Biochemist: The target is a PRC-barrel domain protein from Nitrososphaeria, possibly a single domain of it: MSTDNNVDFADVIKKEARGINDADLGEVQEVRQDNVITKTGVVDKEVYSIPKNLVEKYEGHNLWFRVTKEEAENLYKVKD

The starting binder is an antibody Fv: VH: QVQLQESGPGLVKPSQTLSLTCSFSGFSLSTSPSRSGWIRQPSGKGLEWLAYILSDGSTYYNPSLKSRLTISKDTSKNQVSLKITSVTAADTAVYFCARQQSPSSYYWGQGTLVTVSS VL: DIQMTQSTSSLSASVGDRVTITCRASQRILDSLAWYQQKPGKAVKLLIYYADELQSGVPSRFSGSGSGTDYTLTISSLQQEDFATYFCQQEFDPPWTFGQGTKLEIK

Predicted complex (target, then binder):
Amino acid sequence: MSTDNNVDFADVIKKEARGINDADLGEVQEVRQDNVITKTGVVDKEVYSIPKNLVEKYEGHNLWFRVTKEEAENLYKVKD
Amino acid sequence: QVQLQESGPGLVKPSQTLSLTCSFSGFSLSTSPSRSGWIRQPSGKGLEWLAYILSDGSTYYNPSLKSRLTISKDTSKNQVSLKITSVTAADTAVYFCARQQSPSSYYWGQGTLVTVSS
Amino acid sequence: DIQMTQSTSSLSASVGDRVTITCRASQRILDSLAWYQQKPGKAVKLLIYYADELQSGVPSRFSGSGSGTDYTLTISSLQQEDFATYFCQQEFDPPWTFGQGTKLEIK
């Protein structure tokens, strides 16, 4: 397994963001220089700003992060 | 009450490895989702974050210093440690440990001065 | 890296003054901004998080405001114990950088 914080991010917009234990971190909305912005849900939308350094891999339709759902909610949640 | 206490060597010679320990009380590193880590402040200068370690052991390093930093935790001792290799005078600073559970739950230690001098 | 600029490094004021300290981010940070107070020989203290949320135990004379790239910390009536250095930090984009600080001194 290879972790690559320089994964090709040109193709990730609208892909699924997944965390540890297949946590649903939403959909990739924006890729910034050092972080990835994701947004969950339709009704109770949450926005996360997750450091690219925490990207585990990009496979298929999923961008995988080394972040639990609880960590995203407590440490990486931002206002929209 | 969450409390953090830094422990460090005071004086380190250039080219040596600087080792710091943060001891935590009032919560458990093994059971609480949190981000714990280190920030430093050279005399008369601003704050520079260095590294964080998450409750699951995942680490994140300041990219400008990444090759010289190692953060680790010892859950049995409720401690987080930082090593900085190949120190120079530029590494002289007060070193703080900090723990964040949420934007409003952010705790800092008192800081420990480390001087790098021949 | 997002640069955080506190344009004033030192500010003189008297007890009772209304004081504002500014912080500008080089790009938008979605209100992921904290304000800290630091006194010599004392722990760094969180005052404000999410740009405008007052930390528990912090006197109500402290407030935060701003959005986008421009943020301010306001002390509505300065007290003797408020003479300290104040730092902003963005928590949006790693590295989570600090402003260089604004030292608030007695006039």
């Amino acid at each position: 397994m290879s972790t690559d914080n320089n994964v090709d991010f040109a193709d990730v917009i609208k892909k699924e963001a997944r965390g540890i234990n297949d946590a649903d971190l939403g959909e990739v909305q924006e890729v910034r220089q050092d972080n990835v912005i994701t947004k969950t849900g339709v009704v109770d939308k949450e926005v996360y700003s997750i450091p690219k350094n925490l990207v585990e891999k990009y496979e298929g339709h999923n961008l995988w992060f080394r972040v639990t759902k609880e960590e995203a909610e407590n440490l990486y949640k931002v206002k929209d | 009450q969450v409390q953090l206490q830094e422990s460090g060597p005071g004086l380190v010679k250039p080219s040596q490895t600087l080792s710091l320990t943060c001891s935590f009380s009032g919560f458990s590193l093994s059971t609480s989702p949190s981000r714990s880590g280190w920030i430093r402040q050279p005399s008369g200068k601003g704050l520079e974050w260095l590294a964080y370690i998450l409750s699951d052991g995942s680490t994140y390093y300041n990219p400008s210093l990444k090759s010289r930093l190692t953060i680790s935790k010892d859950t049995s001792k409720n401690q987080v440690s930082l090593k900085i290799t190949s120190v120079t005078a530029a590494d002289t600073a007060v070193y703080f440990c900090a723990r964040q559970q949420s934007p409003s739950s952010y705790y800092w230690g008192q800081g420990t001065l480390v001087t790098v001098s021949s | 890296d997002i640069q955080m600029t506190q344009s004033t490094s030192s500010l003189s004021a008297s007890v009772g003054d209304r004081v504002t300290i500014t912080c500008r981010a080089s790009q938008r940070i979605l209100d992921s901004l904290a304000w800290y107070q630091q006194k010599p020989g004392k722990a760094v203290k969180l005052l404000i998080y999410y740009a405008d949320e007052l930390q528990s135990g912090v006197p109500s004379r402290f407030s935060g405001s701003g959005s986008g790239t421009d943020y301010t910390l306001t002390i509505s009536s300065l007290q003797q114990e408020d003479f300290a250095t104040y730092f902003c930090q963005q928590e949006f984009d790693p590295p989570w950088t600090f402003g260089q600080g604004t030292k608030l001194e007695i006039k």

Where do they meet?

Structural biologist: Every structure and outcome here reflects a computed picture of the interface rather than an experiment. Numbering is sequential along each chain, with HC for heavy and LC for light.

The LC loops cover the target's strands and loop around Arg32, Asn35, Ile37, Ser49 and Pro51, and reach its tail at Lys77 to Lys79. The HC loops meet target Pro51 and the helical residues Asn53, Glu70 and Leu75.

Biochemist: What does HC S102T, in CDR-H3, do?

Structural biologist: Predicted affinity is essentially unchanged, so the parent sequence, our best so far, stays. Serine only grazes target Asn74. Threonine, with its extra methyl group, rests against it, but to no evident benefit.

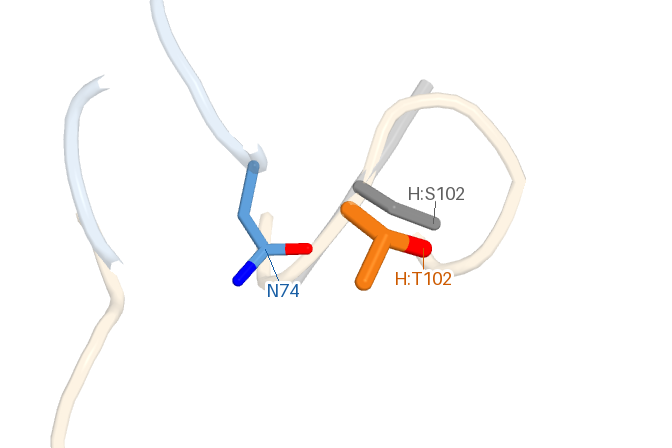
HC S102T beside target Asn74, with the old side chain gray, the new one orange and the target blue. Dashes in these pictures mark polar contacts in a single prediction; the discussion ignores those that don't recur across predictions.

Biochemist: And LC F92H, in CDR-L3?

Structural biologist: Computed binding goes down sharply, and the mutation is dropped. LC Phe92 lies against target Arg32, Ile37, Ser49 and Val78, while its backbone hydrogen-bonds to Asn35 and Ser49. The variant cannot be placed reliably. Histidine is smaller and more polar, and probably covers this partly hydrophobic patch poorly.

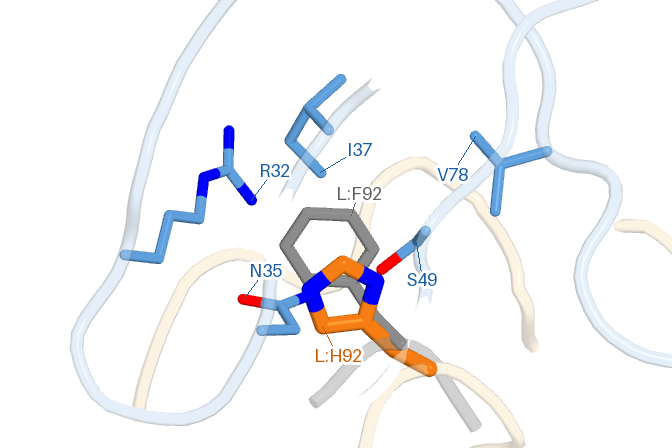
LC F92H with target Arg32, Asn35, Ile37, Ser49 and Val78.

Biochemist: What about its neighbour, LC D93E?

Structural biologist: That is a predicted gain, and it enters the parent sequence. Aspartate hardly reaches target Asn35. Glutamate, one methylene longer, sits against it and forms a salt bridge with target Arg32, apparently outweighing the nearby negative charge of target Asp34. Elsewhere, HC Tyr60 gains contact with target Leu54 and a hydrogen bond to Tyr76, while LC Asp52 loses its salt bridge to target Lys79.

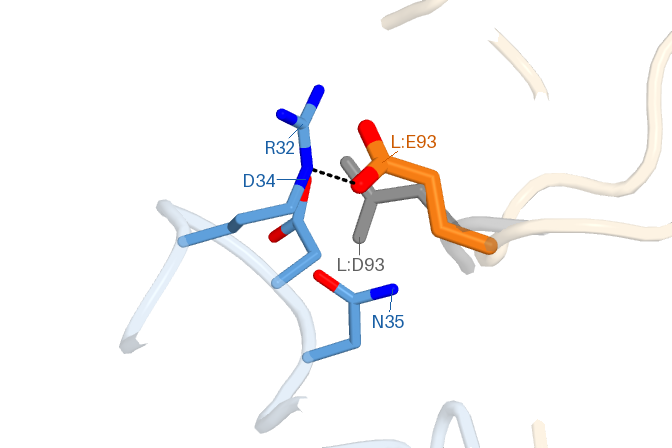
LC D93E with target Arg32, Asp34 and Asn35.

Biochemist: How does HC L54M, in CDR-H2, fare?

Structural biologist: It is predicted to bind worse, so leucine stays. Either side chain just brushes target Leu75 and Tyr76, so the cause may be indirect. HC Arg35 loses contact with target Leu75, and LC Trp96 with target Pro51, although HC Pro33 picks up Leu75 and the LC Asp52 salt bridge returns.

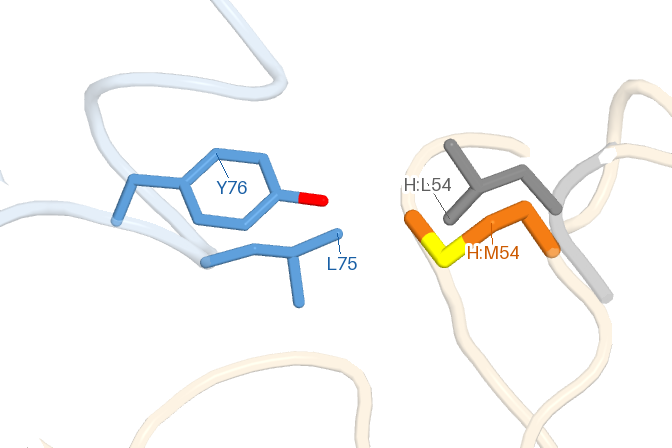
HC L54M with target Leu75 and Tyr76.

Biochemist: And lysine there, HC L54K?

Structural biologist: Predicted affinity is far lower, and the parent sequence stands. No dependable complex emerges. Leucine sits at the edge of target Leu75 and Tyr76, a hydrophobic surface where a long, charged side chain may be costly to accommodate.

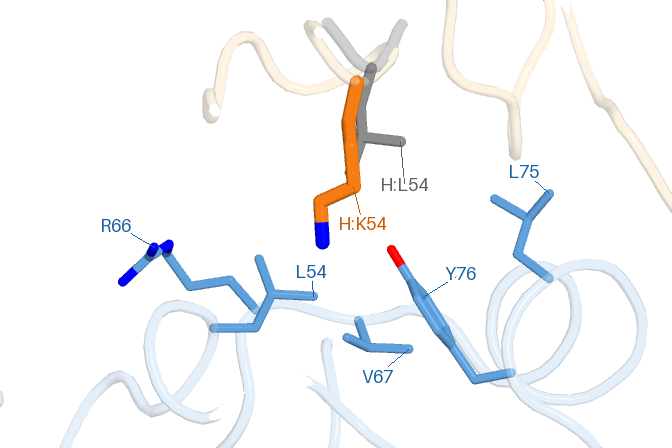
HC L54K overlaid on the parent's pose, with target Leu54, Arg66, Val67, Leu75 and Tyr76.

Biochemist: Back in CDR-L3, what happens with LC P94I?

Structural biologist: It brings a large predicted loss and is discarded. LC Pro94 nestles against target Pro51, whereas the variant's placement is uncertain. A bulky, beta-branched side chain may crowd this spot or distort the loop.

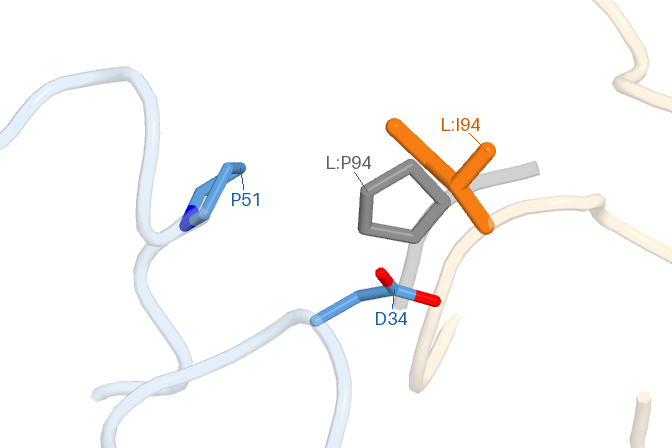
LC P94I with target Asp34 and Pro51.

Biochemist: The next step combines HC P33Y, LC S32F and LC F92D. What is the result?

Structural biologist: Computed binding falls steeply, and none is kept. In the parent, HC Pro33 touches target Glu70, Glu71 and Asn74, LC Ser32 skims target Val78, and LC Phe92 covers the target's Ile37 patch. The variant has no trustworthy arrangement. Putting a charge in place of that phenyl ring is a plausible cause, but either new aromatic residue could also interfere.

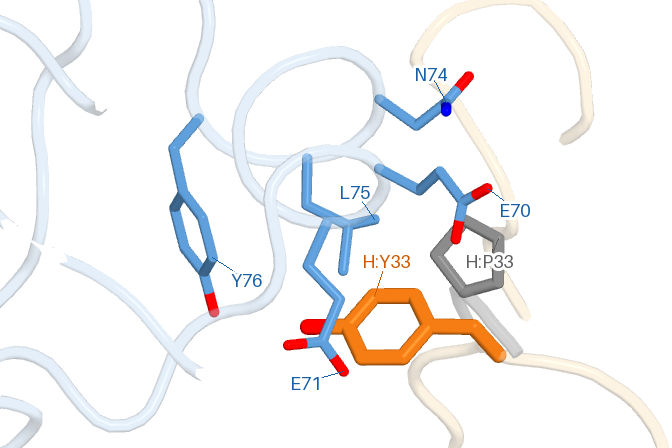
HC P33Y overlaid on the parent's pose, with target Glu70, Glu71, Asn74, Leu75 and Tyr76.

Biochemist: What about HC P103A, in CDR-H3?

Structural biologist: Computed binding holds level, so proline remains. Both residues make only glancing contact with target Asn74, suggesting that the proline ring matters little here.

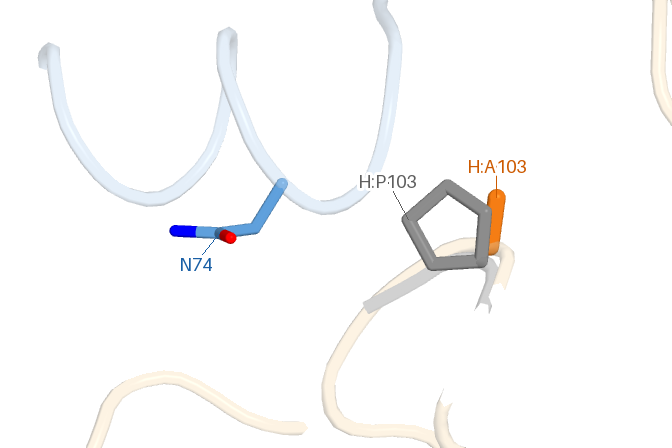
HC P103A with target Asn74.

Biochemist: And HC L54G?

Structural biologist: Predicted affinity is about the same, and the parent sequence is retained. Glycine gives up the faint contact with target Leu75 and Tyr76, and HC Tyr60 lets go of target Leu54 and Tyr76. The HC leucine seems to contribute little at this stage: removing it is tolerated better than substituting the longer methionine or lysine.

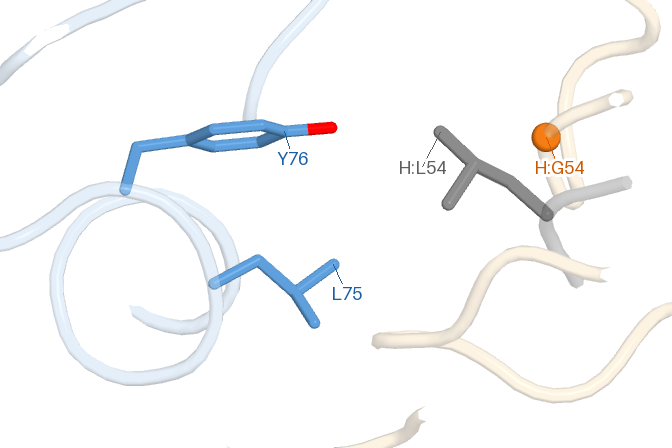
HC L54G with target Leu75 and Tyr76.

Biochemist: How do HC S102E, LC L30S and LC F92Y do together?

Structural biologist: They are expected to reduce affinity greatly and are left behind. In the parent, HC Ser102 is at the fringe of target Asn74, while LC Leu30 joins LC Phe92 against target Val78 and shares a backbone hydrogen bond with target Lys79. The variant's contacts cannot be assigned. Serine may thin that hydrophobic cover, and tyrosine's hydroxyl may not fit, but this step cannot separate the three mutations.

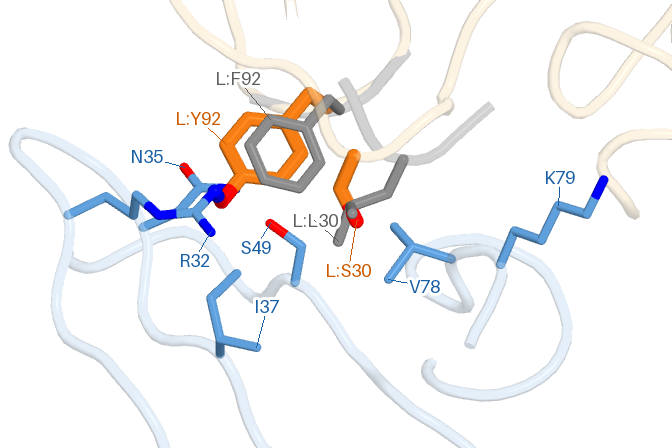
LC F92Y and LC L30S with target Arg32, Asn35, Ile37, Ser49, Val78 and Lys79.

Biochemist: What does HC P103K do?

Structural biologist: Computed binding goes up, and lysine joins the parent sequence. Where proline scarcely met target Asn74, lysine makes a backbone-to-backbone hydrogen bond with it and also bonds to the backbone of target Leu75. Alanine brought no predicted gain, so lysine's long, hydrogen-donating side chain probably matters beyond simply removing proline.

In addition, HC Leu54 meets target Leu54, HC Ser58 hydrogen-bonds to target Arg66, and LC Tyr50 leans on target Lys77. HC Asp56 escapes the like charge of target Glu71, though HC Tyr60 loses its bond to target Tyr76.

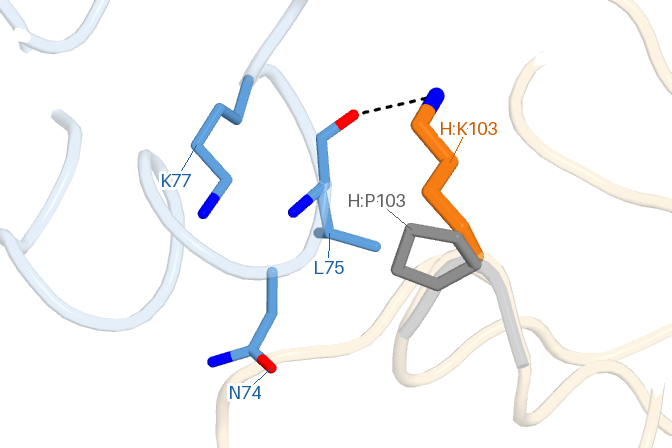
HC P103K with target Asn74, Leu75 and Lys77.

Biochemist: And LC F92R on that background?

Structural biologist: It is predicted to bind far worse, so phenylalanine stays. The ring lies against target Arg32, Ile37 and Ser49, and with arginine no convincing binding mode appears. A positive charge beside target Arg32 and the nonpolar Ile37 is a likely mismatch.

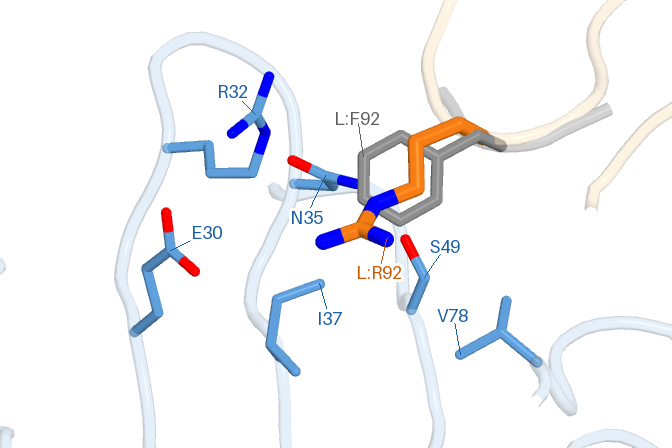
LC F92R overlaid on the parent's pose, with target Glu30, Arg32, Asn35, Ile37, Ser49 and Val78.

Biochemist: What about HC Y60S, in CDR-H2?

Structural biologist: Predicted affinity is higher, and serine is carried forward. Tyrosine presses against target Pro51, Asn53 and Leu54, whereas serine just reaches Asn53. The contacts do not explain why giving up that packing helps.

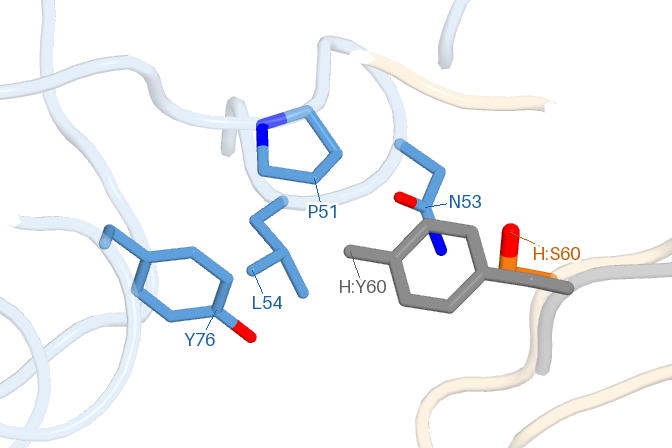
HC Y60S with target Pro51, Asn53, Leu54 and Tyr76.

Biochemist: With HC Ser60 in place, how does LC F92R fare?

Structural biologist: Again there is a large predicted loss, and the parent sequence stands. Phenylalanine still covers target Arg32, Ile37 and Ser49, and the arginine variant still lacks a reliable position. The HC change evidently does not relieve the problem.

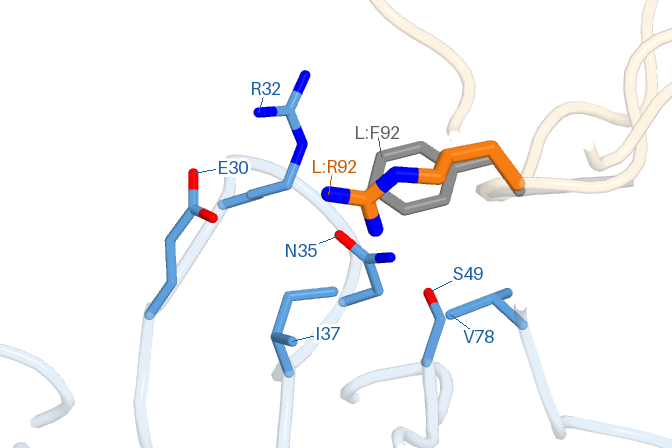
LC F92R with target Glu30, Arg32, Asn35, Ile37, Ser49 and Val78.

Biochemist: The next step brings HC Q101E, LC P94D and LC W96Y. What happens?

Structural biologist: The combination is expected to enhance affinity, and all three enter the parent sequence. HC residue 101 remains in marginal contact with target Asn74 and Leu75. LC Asp94 keeps proline's contact with target Pro51 and trades packing against Asp34 for a backbone hydrogen bond to Asn35. LC Tyr96 gives up tryptophan's contact with target Pro51 and lightly brushes Leu75 and Tyr76.

Meanwhile, HC Asp56 gains a salt bridge with target Arg66, HC Arg35 reaches target Tyr76, and LC Glu93 settles against target Arg32, while HC Pro33 leaves target Glu70. Replacing proline frees a backbone NH, which may help, but isoleucine has one too, so the side chain must also fit. No single mutation can take the credit.

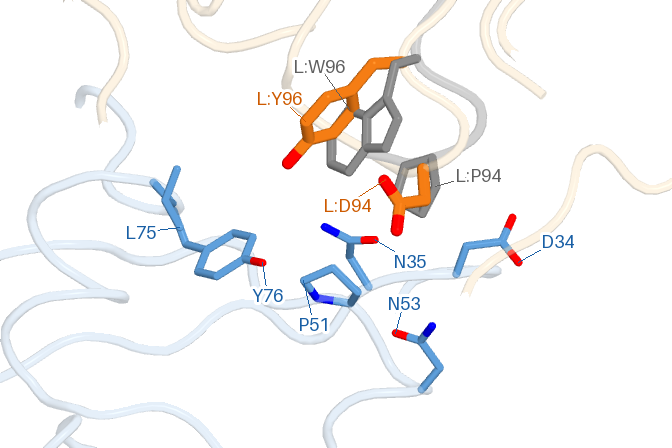
LC P94D and LC W96Y with target Asp34, Asn35, Pro51, Asn53, Leu75 and Tyr76.

Biochemist: And HC D56E, in CDR-H2?

Structural biologist: Computed binding hardly moves, so aspartate stays. Glutamate loses the salt bridge to target Arg66 and only approaches Glu71, while HC Pro33 regains target Glu70. Either the bridge is worth little or the changes offset each other.

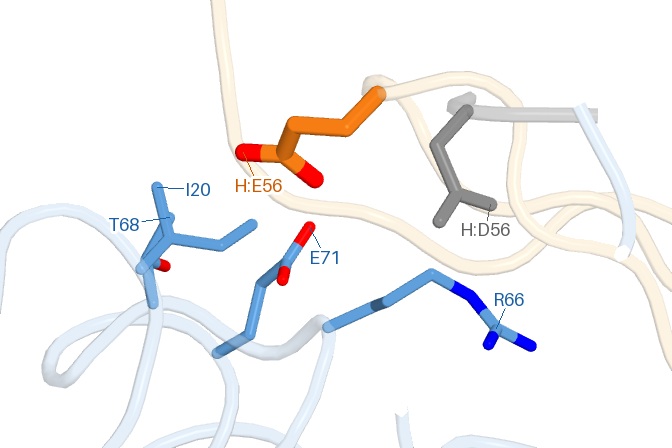
HC D56E with target Ile20, Arg66, Thr68 and Glu71.

Biochemist: What about HC R35L, LC F92L and LC E93D together?

Structural biologist: Predicted affinity is lower, and none is adopted. In CDR-H1, HC Leu35 keeps target Leu75 but loses Tyr76. LC Leu92 preserves the backbone hydrogen bonds but no longer covers target Ile37 or Val78. LC Asp93 retains the salt bridge to target Arg32 but lacks glutamate's bonds to the backbone of Gln33, Asp34 and Asn35. The HC Asp56 salt bridge also goes, among other shifts. Shorter reach is a plausible common cause, though each mutation's share is unknown.

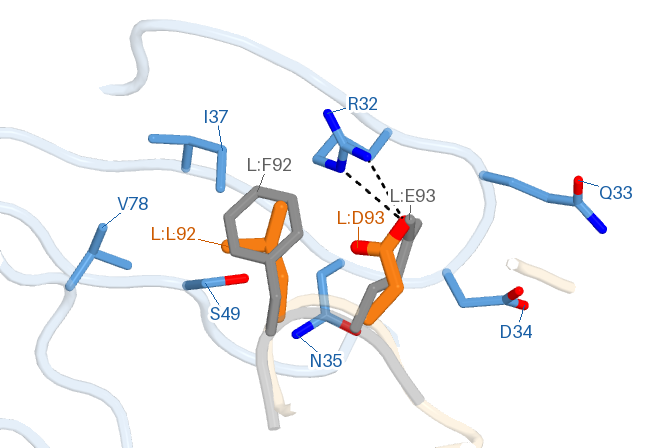
LC F92L and LC E93D with target Arg32, Gln33, Asp34, Asn35, Ile37, Ser49 and Val78.

Biochemist: And LC D94G?

Structural biologist: It is predicted to bind about equally well, so the parent sequence stays. Aspartate touches target Pro51 and bonds through its backbone to Asn35; glycine's backbone bonds to target Asp34 instead. HC Arg35 loses target Tyr76, but LC Asp1 and Glu93 no longer crowd the like charge of target Asp34. The LC Asp94 side chain therefore looks dispensable.

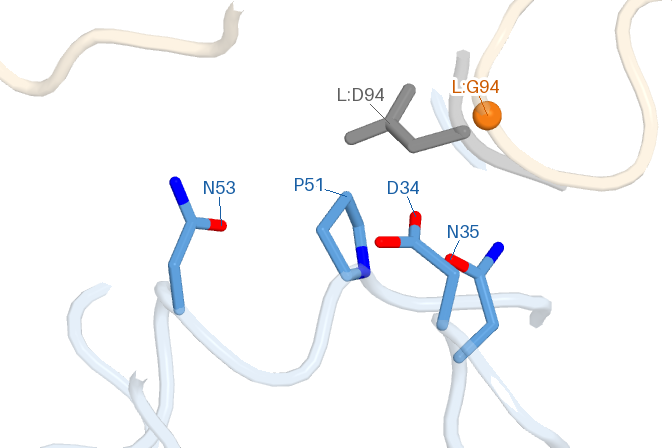
LC D94G with target Asp34, Asn35, Pro51 and Asn53.

Biochemist: Which design comes out best overall?

Structural biologist: It carries HC Y60S, Q101E and P103K with LC D93E, P94D and W96Y, and is predicted to bind far better than the start, with a confidently modelled interface: VH: QVQLQESGPGLVKPSQTLSLTCSFSGFSLSTSPSRSGWIRQPSGKGLEWLAYILSDGSTSYNPSLKSRLTISKDTSKNQVSLKITSVTAADTAVYFCARQESKSSYYWGQGTLVTVSS VL: DIQMTQSTSSLSASVGDRVTITCRASQRILDSLAWYQQKPGKAVKLLIYYADELQSGVPSRFSGSGSGTDYTLTISSLQQEDFATYFCQQEFEDPYTFGQGTKLEIK

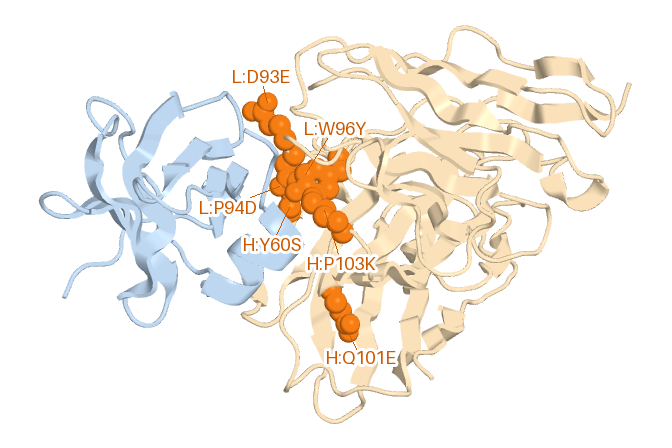
The whole final complex, with the target pale blue, the binder pale orange and side chains that differ from the start as orange spheres.

Biochemist: So what does this target want from a binder?

Structural biologist: The predictions favor phenylalanine at LC 92, covering target Arg32, Ile37, Ser49 and Val78. Every variant replacing it has lower computed binding, although only histidine and arginine appear as single mutations. Beside it, they favor glutamate at LC 93, long enough to engage target Arg32 and the adjoining loop backbone. Across the site, they favor lysine at HC 103, hydrogen-bonding to the backbone of target Asn74 and Leu75.

At HC 60, small serine is preferred to tyrosine. HC Glu101, LC Asp94 and LC Tyr96 are supported only as a set, and glycine serves about as well at LC 94. The predictions argue against polar or charged replacements at LC 92, bulky isoleucine at LC 94, and methionine or especially lysine at HC 54.